Interviewer: The target is a bacterial DUF1840 domain-containing protein. What is its binding site like?

Designer: It combines helices and neighbouring loops, with hydrophobic side chains set among charged ones. All structures and outcomes here are computed predictions, not measurements.

Interviewer: The target sequence is: MITFKSKVSGDINYHTKVGLALLTMMGRDHKVPSAMYANDIPAALSRLQLELAKAAEAAAEDATAAAEQQEKASQAESQRSNNEEEKTDPISLTVRAEPLLKLLQQAQQANVGLMWE

The starting binder, a nanobody, is: EVQLVESGGGLVQAGGSLRLSCAASGFTSRILSTDWYRQAPGKQRVVVASIFKFGNISYSNSVKGRFTISRDNAKNTVYLQMNSLKPEDTAVYYCAALVLGRTGRIREYWGQGTQVTVSS

Backbone model:
């Protein structure tokens, strides 16, 4: 588990791999525990927002391609059958990241930092 | 799915150098980080160097100043240049990648490892 903490919000927990992915998207390394000063939040927030938007665009393009190739279902079925958990819980990373986005936005507005462990 | 293949290991004298390669194939456009780990006999596997999507780099204290991680995006390959090698660097070296799947699922992929042996 990686837990993000700031004075402006309750604690936000992520599974370790998800937390590390979000740290990467903020331009951070994977050292835990660590912290971010208030002055570094605007760049981290902008980078995270950009990367989440790229991921959402890629997911939308894949959905369109999959719809156009429904008659060639063997590859689509293989991908779906190989990742049954993903099919039953297809929550985008953008949705999962929403609590962290709000924490960063609130911390930026309040000019305070955050930490994670 | 991503596949990682390490190469460049071998036997080298103390003070020598080796360059390891980690070639990635498959769905490589979504790699968030690539890490070099090592596992010495009887020890835990530990990270020694990392390169992240935006190009930032991290080293463990034990290799800082001696090892250099780099990336060639055209070849989908990450390198570990190991200089001033010591017998303590003897280990199996693994590369690992943290990958954002198409459905937003985060996955970690590992290579098979390459042996590095540093003799005194």

Numbering runs sequentially along each chain, with no antibody scheme. How does the nanobody sit?

Designer: It uses all three binding loops, CDR1, CDR2 and CDR3. Mutations are always in the binder, and each variant is compared with its parent, the best design so far.

Interviewer: Does F to S at position 54, with R to Y at position 107, undermine what the parent does well?

Designer: Yes, predicted binding is far worse. In the parent, F54 of CDR2 rests against target R47 and E51, while R107 of CDR3 has no lasting contact. The variant cannot be placed reliably on the target. Losing the ring is a plausible cause, but the mutations are not separated. Neither is kept.

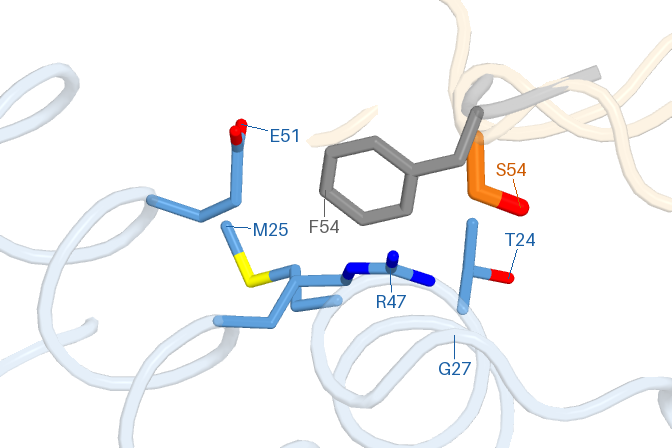
F to S at position 54, overlaid on the parent's pose near target T24, R47 and E51, with the old side chain gray, the new one orange and target residues blue. Only one of the repeated predictions is pictured each time, with dashes for its possible hydrogen bonds; the text goes by what most predictions agree on, which may be fewer bonds.

Interviewer: How is binding affected by R to T at position 105?

Designer: It isn't, really, in the prediction. This CDR3 arginine forms a salt bridge with target E86, whereas threonine only grazes target D89. The bridge seems dispensable, perhaps because water competes well for such charges. The parent stays.

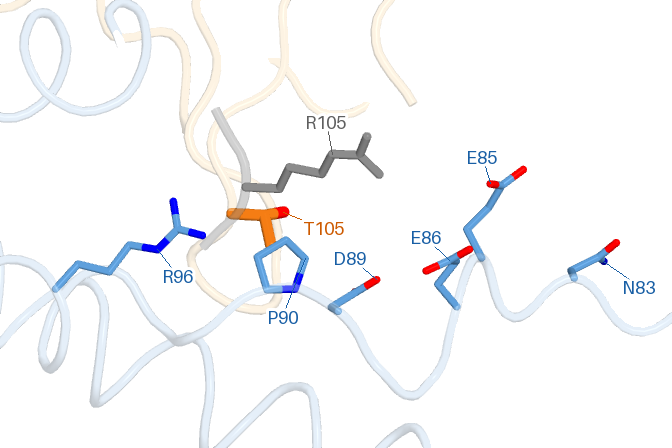
R to T at position 105, near target E86, D89 and P90.

Interviewer: How does L to I at position 98 change affinity?

Designer: It probably lowers it sharply, going by the prediction. L98 in CDR3 nestles against target K17, L20 and A21, and with isoleucine no dependable binding arrangement emerges. The two are equal in size, but isoleucine branches closer to the backbone, so shape appears to matter here. Leucine stays.

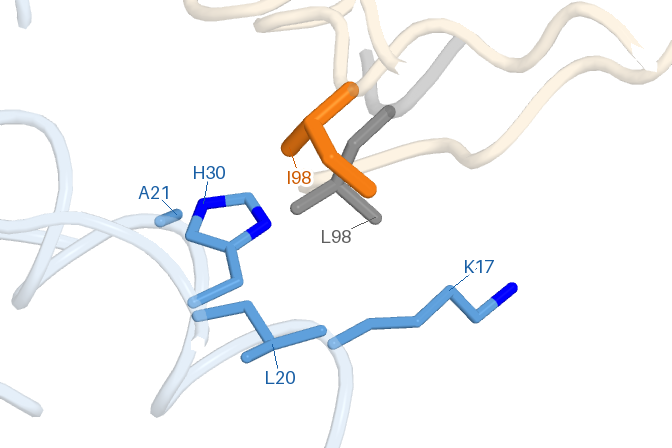
L to I at position 98, near target K17, L20, A21 and H30.

Interviewer: Is L to T at position 98, with R to N at position 102, harmful or helpful?

Designer: Very harmful, apparently, to modelled binding. The variant gives up the leucine that meets the target helix and the CDR3 arginine that pairs with target D62, and its placement is uncertain. Threonine branches early, like isoleucine, which makes position 98 a suspect, though either mutation could contribute. Both are dropped.

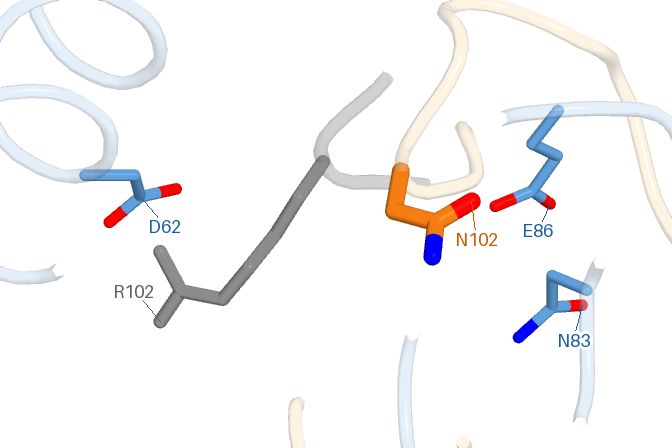
R to N at position 102, overlaid on the parent's pose near target D62, N83 and E86.

Interviewer: Rate R to T at position 105, with I to V at position 106, as positive, negative or null for affinity.

Designer: Positive, most likely: predicted binding improves. T105 lies against target P90, replacing arginine's bridge to target E86. Next to it, V106 keeps isoleucine's contacts with target K17 and A21 but exchanges target V18 for L93. Binder S58 also gains a hydrogen bond to target K31, and binder L100 reaches target A55.

Since the mutation at 105 is neutral alone, valine seems to make the difference, by itself or in partnership with threonine. Being one carbon smaller, it may let CDR3 settle differently. This variant becomes the parent.

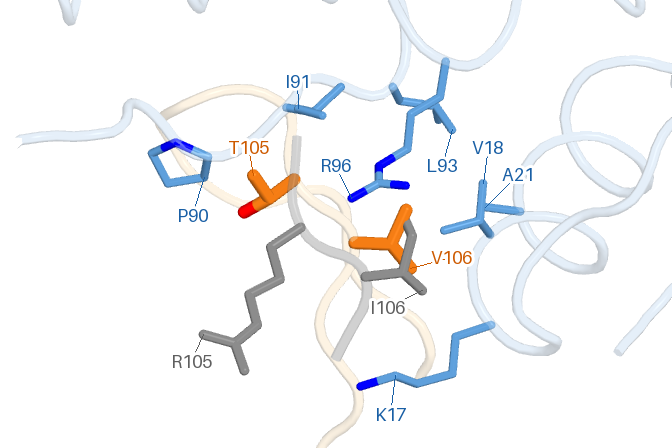
I to V at position 106 and R to T at position 105, near target K17, A21, P90 and L93.

Interviewer: Is binding worse or better with R to N at position 102 alone?

Designer: Worse, as computed. Asparagine still touches target D62 but, being neutral, cannot keep arginine's salt bridge. That suggests the charge pair is useful in this particular parent, so arginine stays.

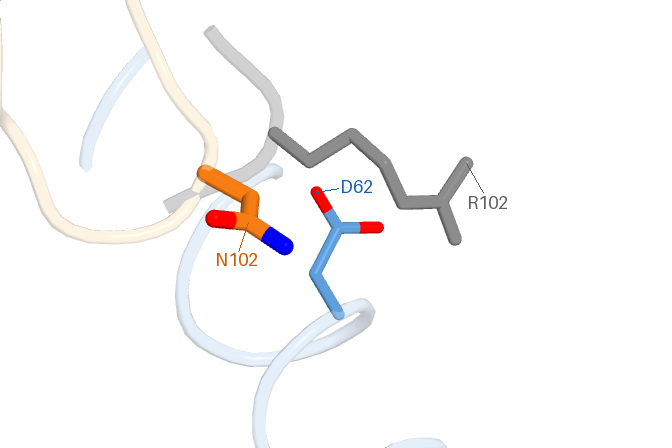
R to N at position 102, near target D62.

Interviewer: Does F to N at position 52 undermine the parent's strengths?

Designer: No, it is predicted to build on them. The CDR2 phenylalanine leans on target D29 and H30, while asparagine meets target T24 and hydrogen-bonds to the backbone of target R28. Binder S50, F54 and N56 gain contacts with target H30, T24 and R28, respectively. In exchange, binder L32 leaves target T24, and binder S58 and Y59 lose hydrogen bonds to target K31. A smaller, polar side chain may fit this polar loop more comfortably. This is the new parent.

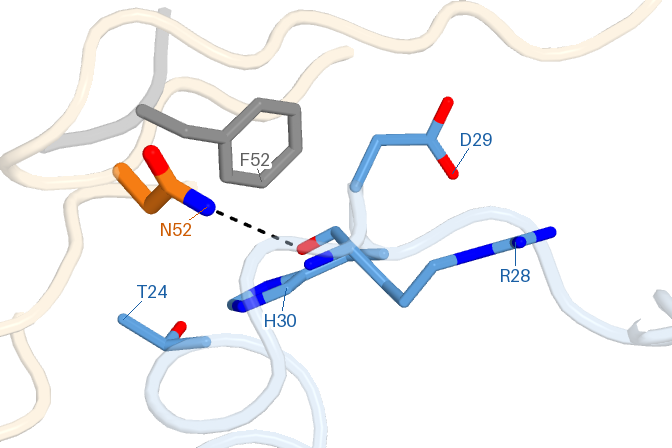
F to N at position 52, near target T24, R28, D29 and H30.

Interviewer: How is binding affected by I to T at position 57?

Designer: Hardly at all, in the model. Either side chain at this CDR2 position only brushes target D29, so added polarity probably has little to act on. The parent is unchanged.

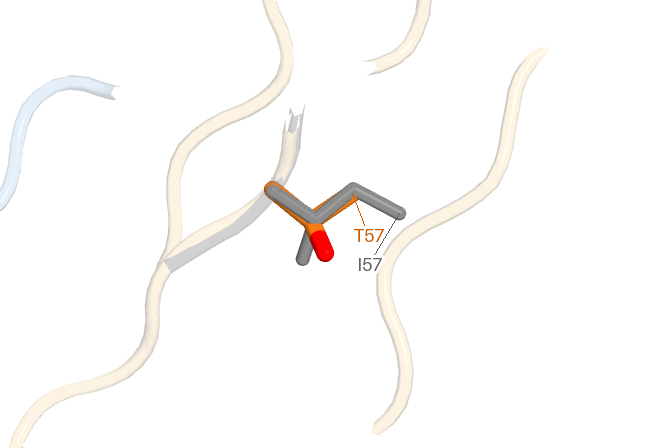
I to T at position 57, with no target residue close enough to draw.

Interviewer: How does N to T at position 52 change affinity?

Designer: It is expected to raise it. Threonine gives up the hydrogen bond to the backbone of target R28, but keeps target T24 and adds H30. Its compact branch, carrying a methyl group, may fill that space better than asparagine without phenylalanine's bulk. Fit seems to outweigh a hydrogen bond here, and this variant takes over as parent.

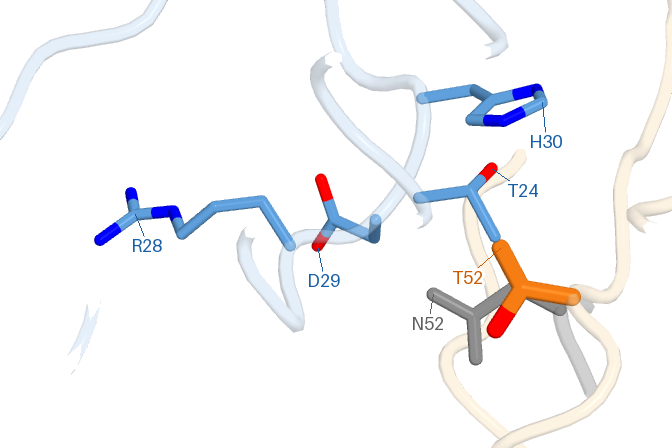
N to T at position 52, near target T24, R28, D29 and H30.

Interviewer: Is S to F at position 58, with T to P at position 105, harmful or helpful?

Designer: Neither, apparently; computed binding is about the same. In CDR2, F58 adds target H30 to serine's contacts with target D29 and K31. P105 retains target P90 and adds I91, and binder D35 gains a hydrogen bond to target H30. The contacts don't explain why these additions bring no benefit. Neither mutation is kept.

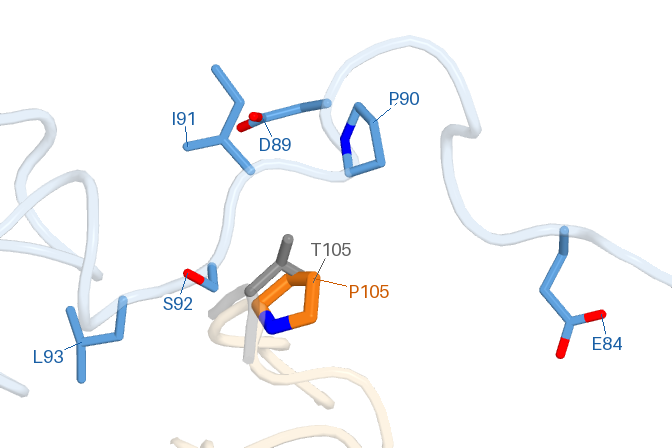
T to P at position 105, near target P90 and I91.

Interviewer: How would you rate S to A at position 33, with S to D at position 58: positive, negative or null?

Designer: Null, most likely, for predicted affinity. Position 33 in CDR1 skims target T24 and H30 either way. D58 keeps serine's contacts with target D29 and K31, and binder L98 gains contact with target A21. Repulsion from target D29 might be offset by the positive K31 beside it. The parent stands.

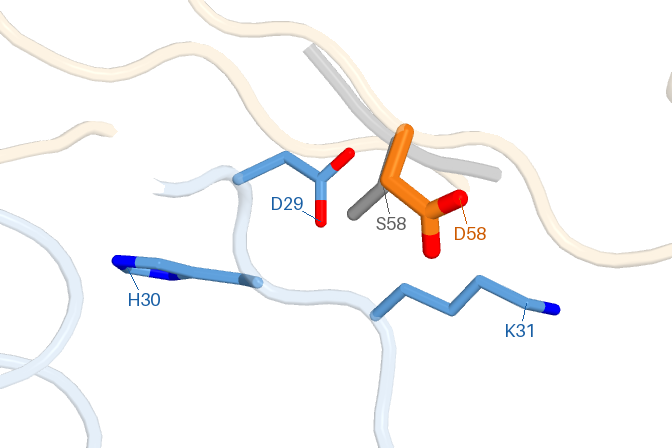
S to D at position 58, near target D29, H30 and K31.

Interviewer: Is binding worse or better with R to H at position 102?

Designer: Neither; the prediction is essentially unchanged. In this parent, R102 only grazes target A59 and D62, without its earlier salt bridge, so there may be little to lose. Histidine rests against target D62, but is not carried forward.

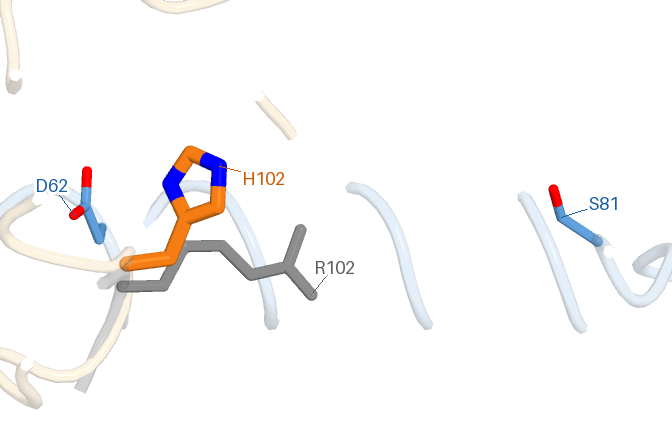
R to H at position 102, near target D62 and S81.

Interviewer: Does T to S at position 103, with T to G at position 105, undermine the parent?

Designer: No, modelled binding keeps pace. In CDR3, T103 lightly touches target A59 and S92, whereas serine meets target D89 and hydrogen-bonds to the backbone of target P90. G105 trades threonine's packing against P90 for faint contacts along target P90 to L93. Binder D35 also gains a hydrogen bond to target H30. Gains and losses may cancel, and the parent remains.

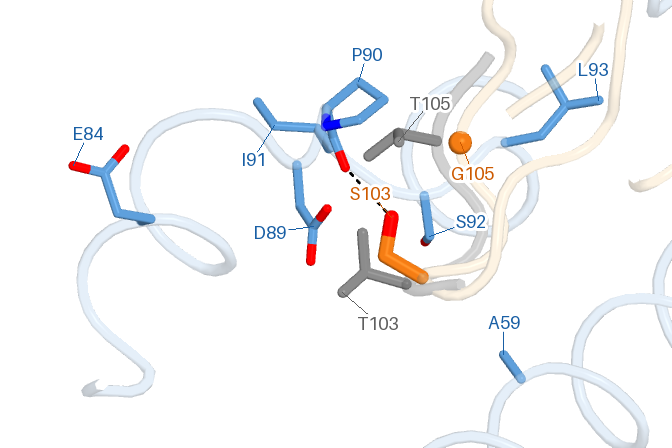
T to S at position 103 and T to G at position 105, near target A59 and D89 to L93.

Interviewer: How is binding affected by F to H at position 54, with R to H at position 107?

Designer: Not appreciably, as predicted. H54 preserves phenylalanine's contact with target T24 and swaps packing against target E51 for a hydrogen bond to target R47. Position 107 still has no consistent partner. A polar ring seems an adequate substitute at 54, though neither mutation is adopted.

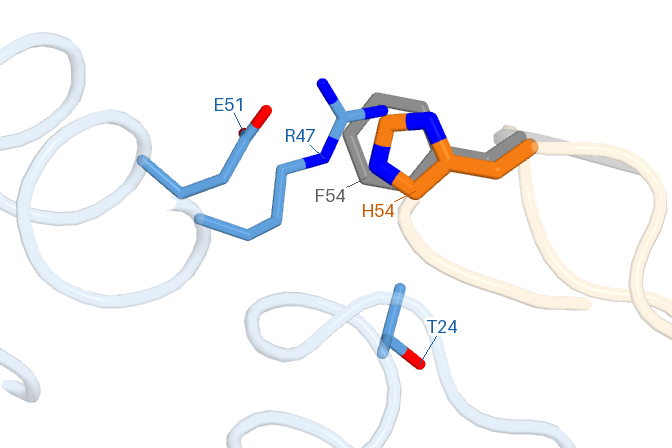
F to H at position 54, near target T24, R47 and E51.

Interviewer: What does R to D at position 102 do to affinity?

Designer: It probably leaves it unchanged, according to the model. Arginine's slight contacts with target A59 and D62 become a slight contact with D62 alone. Tolerating a charge reversal suggests that this position now contributes little, unlike in the parent where it forms a salt bridge. Arginine is retained.

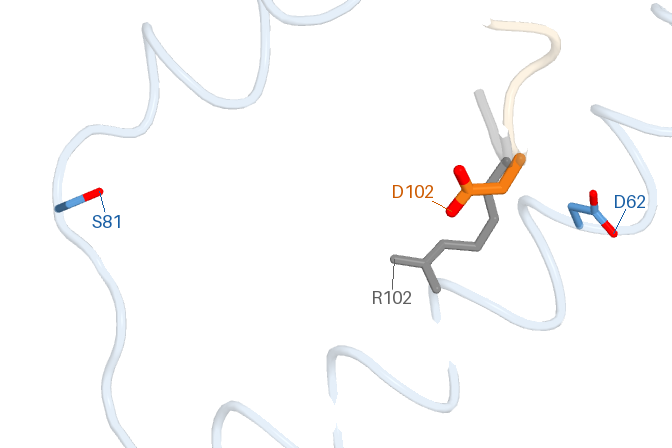
R to D at position 102, near target D62 and S81.

Interviewer: Is R to H at position 30, with T to N at position 105, harmful or helpful?

Designer: Apparently neither, for computed binding. R30 in CDR1 forms a salt bridge with target D62, while histidine finds no stable contact. N105 sits against target P90 as threonine does, and binder L100 gains target M25. The bridge may be minor, or the new packing may compensate. The parent stays.

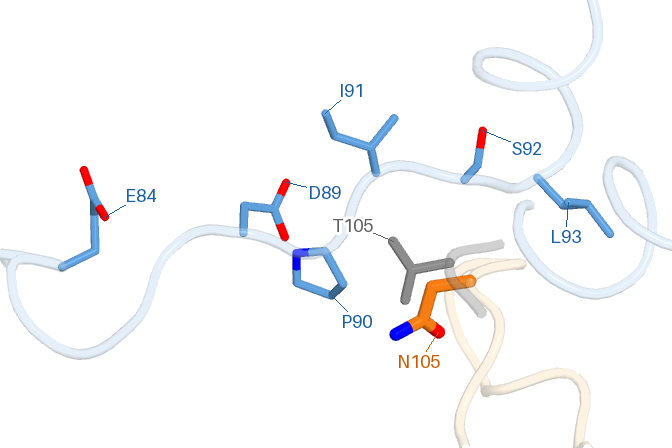
T to N at position 105, near target D89, P90 and I91.

Interviewer: Which design comes out best overall?

Designer: The one carrying F to T at position 52, R to T at position 105 and I to V at position 106. Its predicted binding is far better than the starting design's, and its interface is modelled with confidence.

Its sequence is: EVQLVESGGGLVQAGGSLRLSCAASGFTSRILSTDWYRQAPGKQRVVVASITKFGNISYSNSVKGRFTISRDNAKNTVYLQMNSLKPEDTAVYYCAALVLGRTGTVREYWGQGTQVTVSS

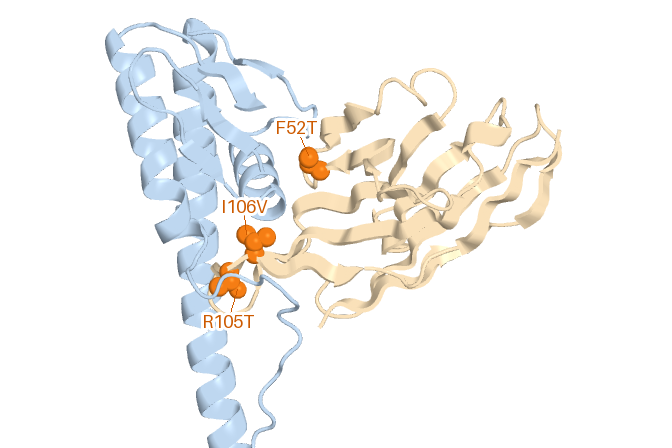
The whole final complex, with the target pale blue, the binder pale orange and side chains that differ from the start as orange spheres.

Interviewer: What does this target want from a binder?

Designer: The predictions favor well-fitted hydrophobic side chains in CDR3: leucine at 98 against target K17 and L20, and valine at 106 against target K17, A21 and L93. Binder L100 and the backbone of G104 also engage target L93, though no variant tests them. In CDR2, they favor compact threonine at 52 against target T24 and H30, and probably a ring at 54.

They argue against early branching at 98, a bulky ring at 52 and, less certainly, serine at 54. Positions 57, 58 and 105 tolerate variety, while arginine at 102 seems useful only when it bridges to target D62. Overall, predicted binding rewards side chains of suitable shape more consistently than extra contacts or charge pairs.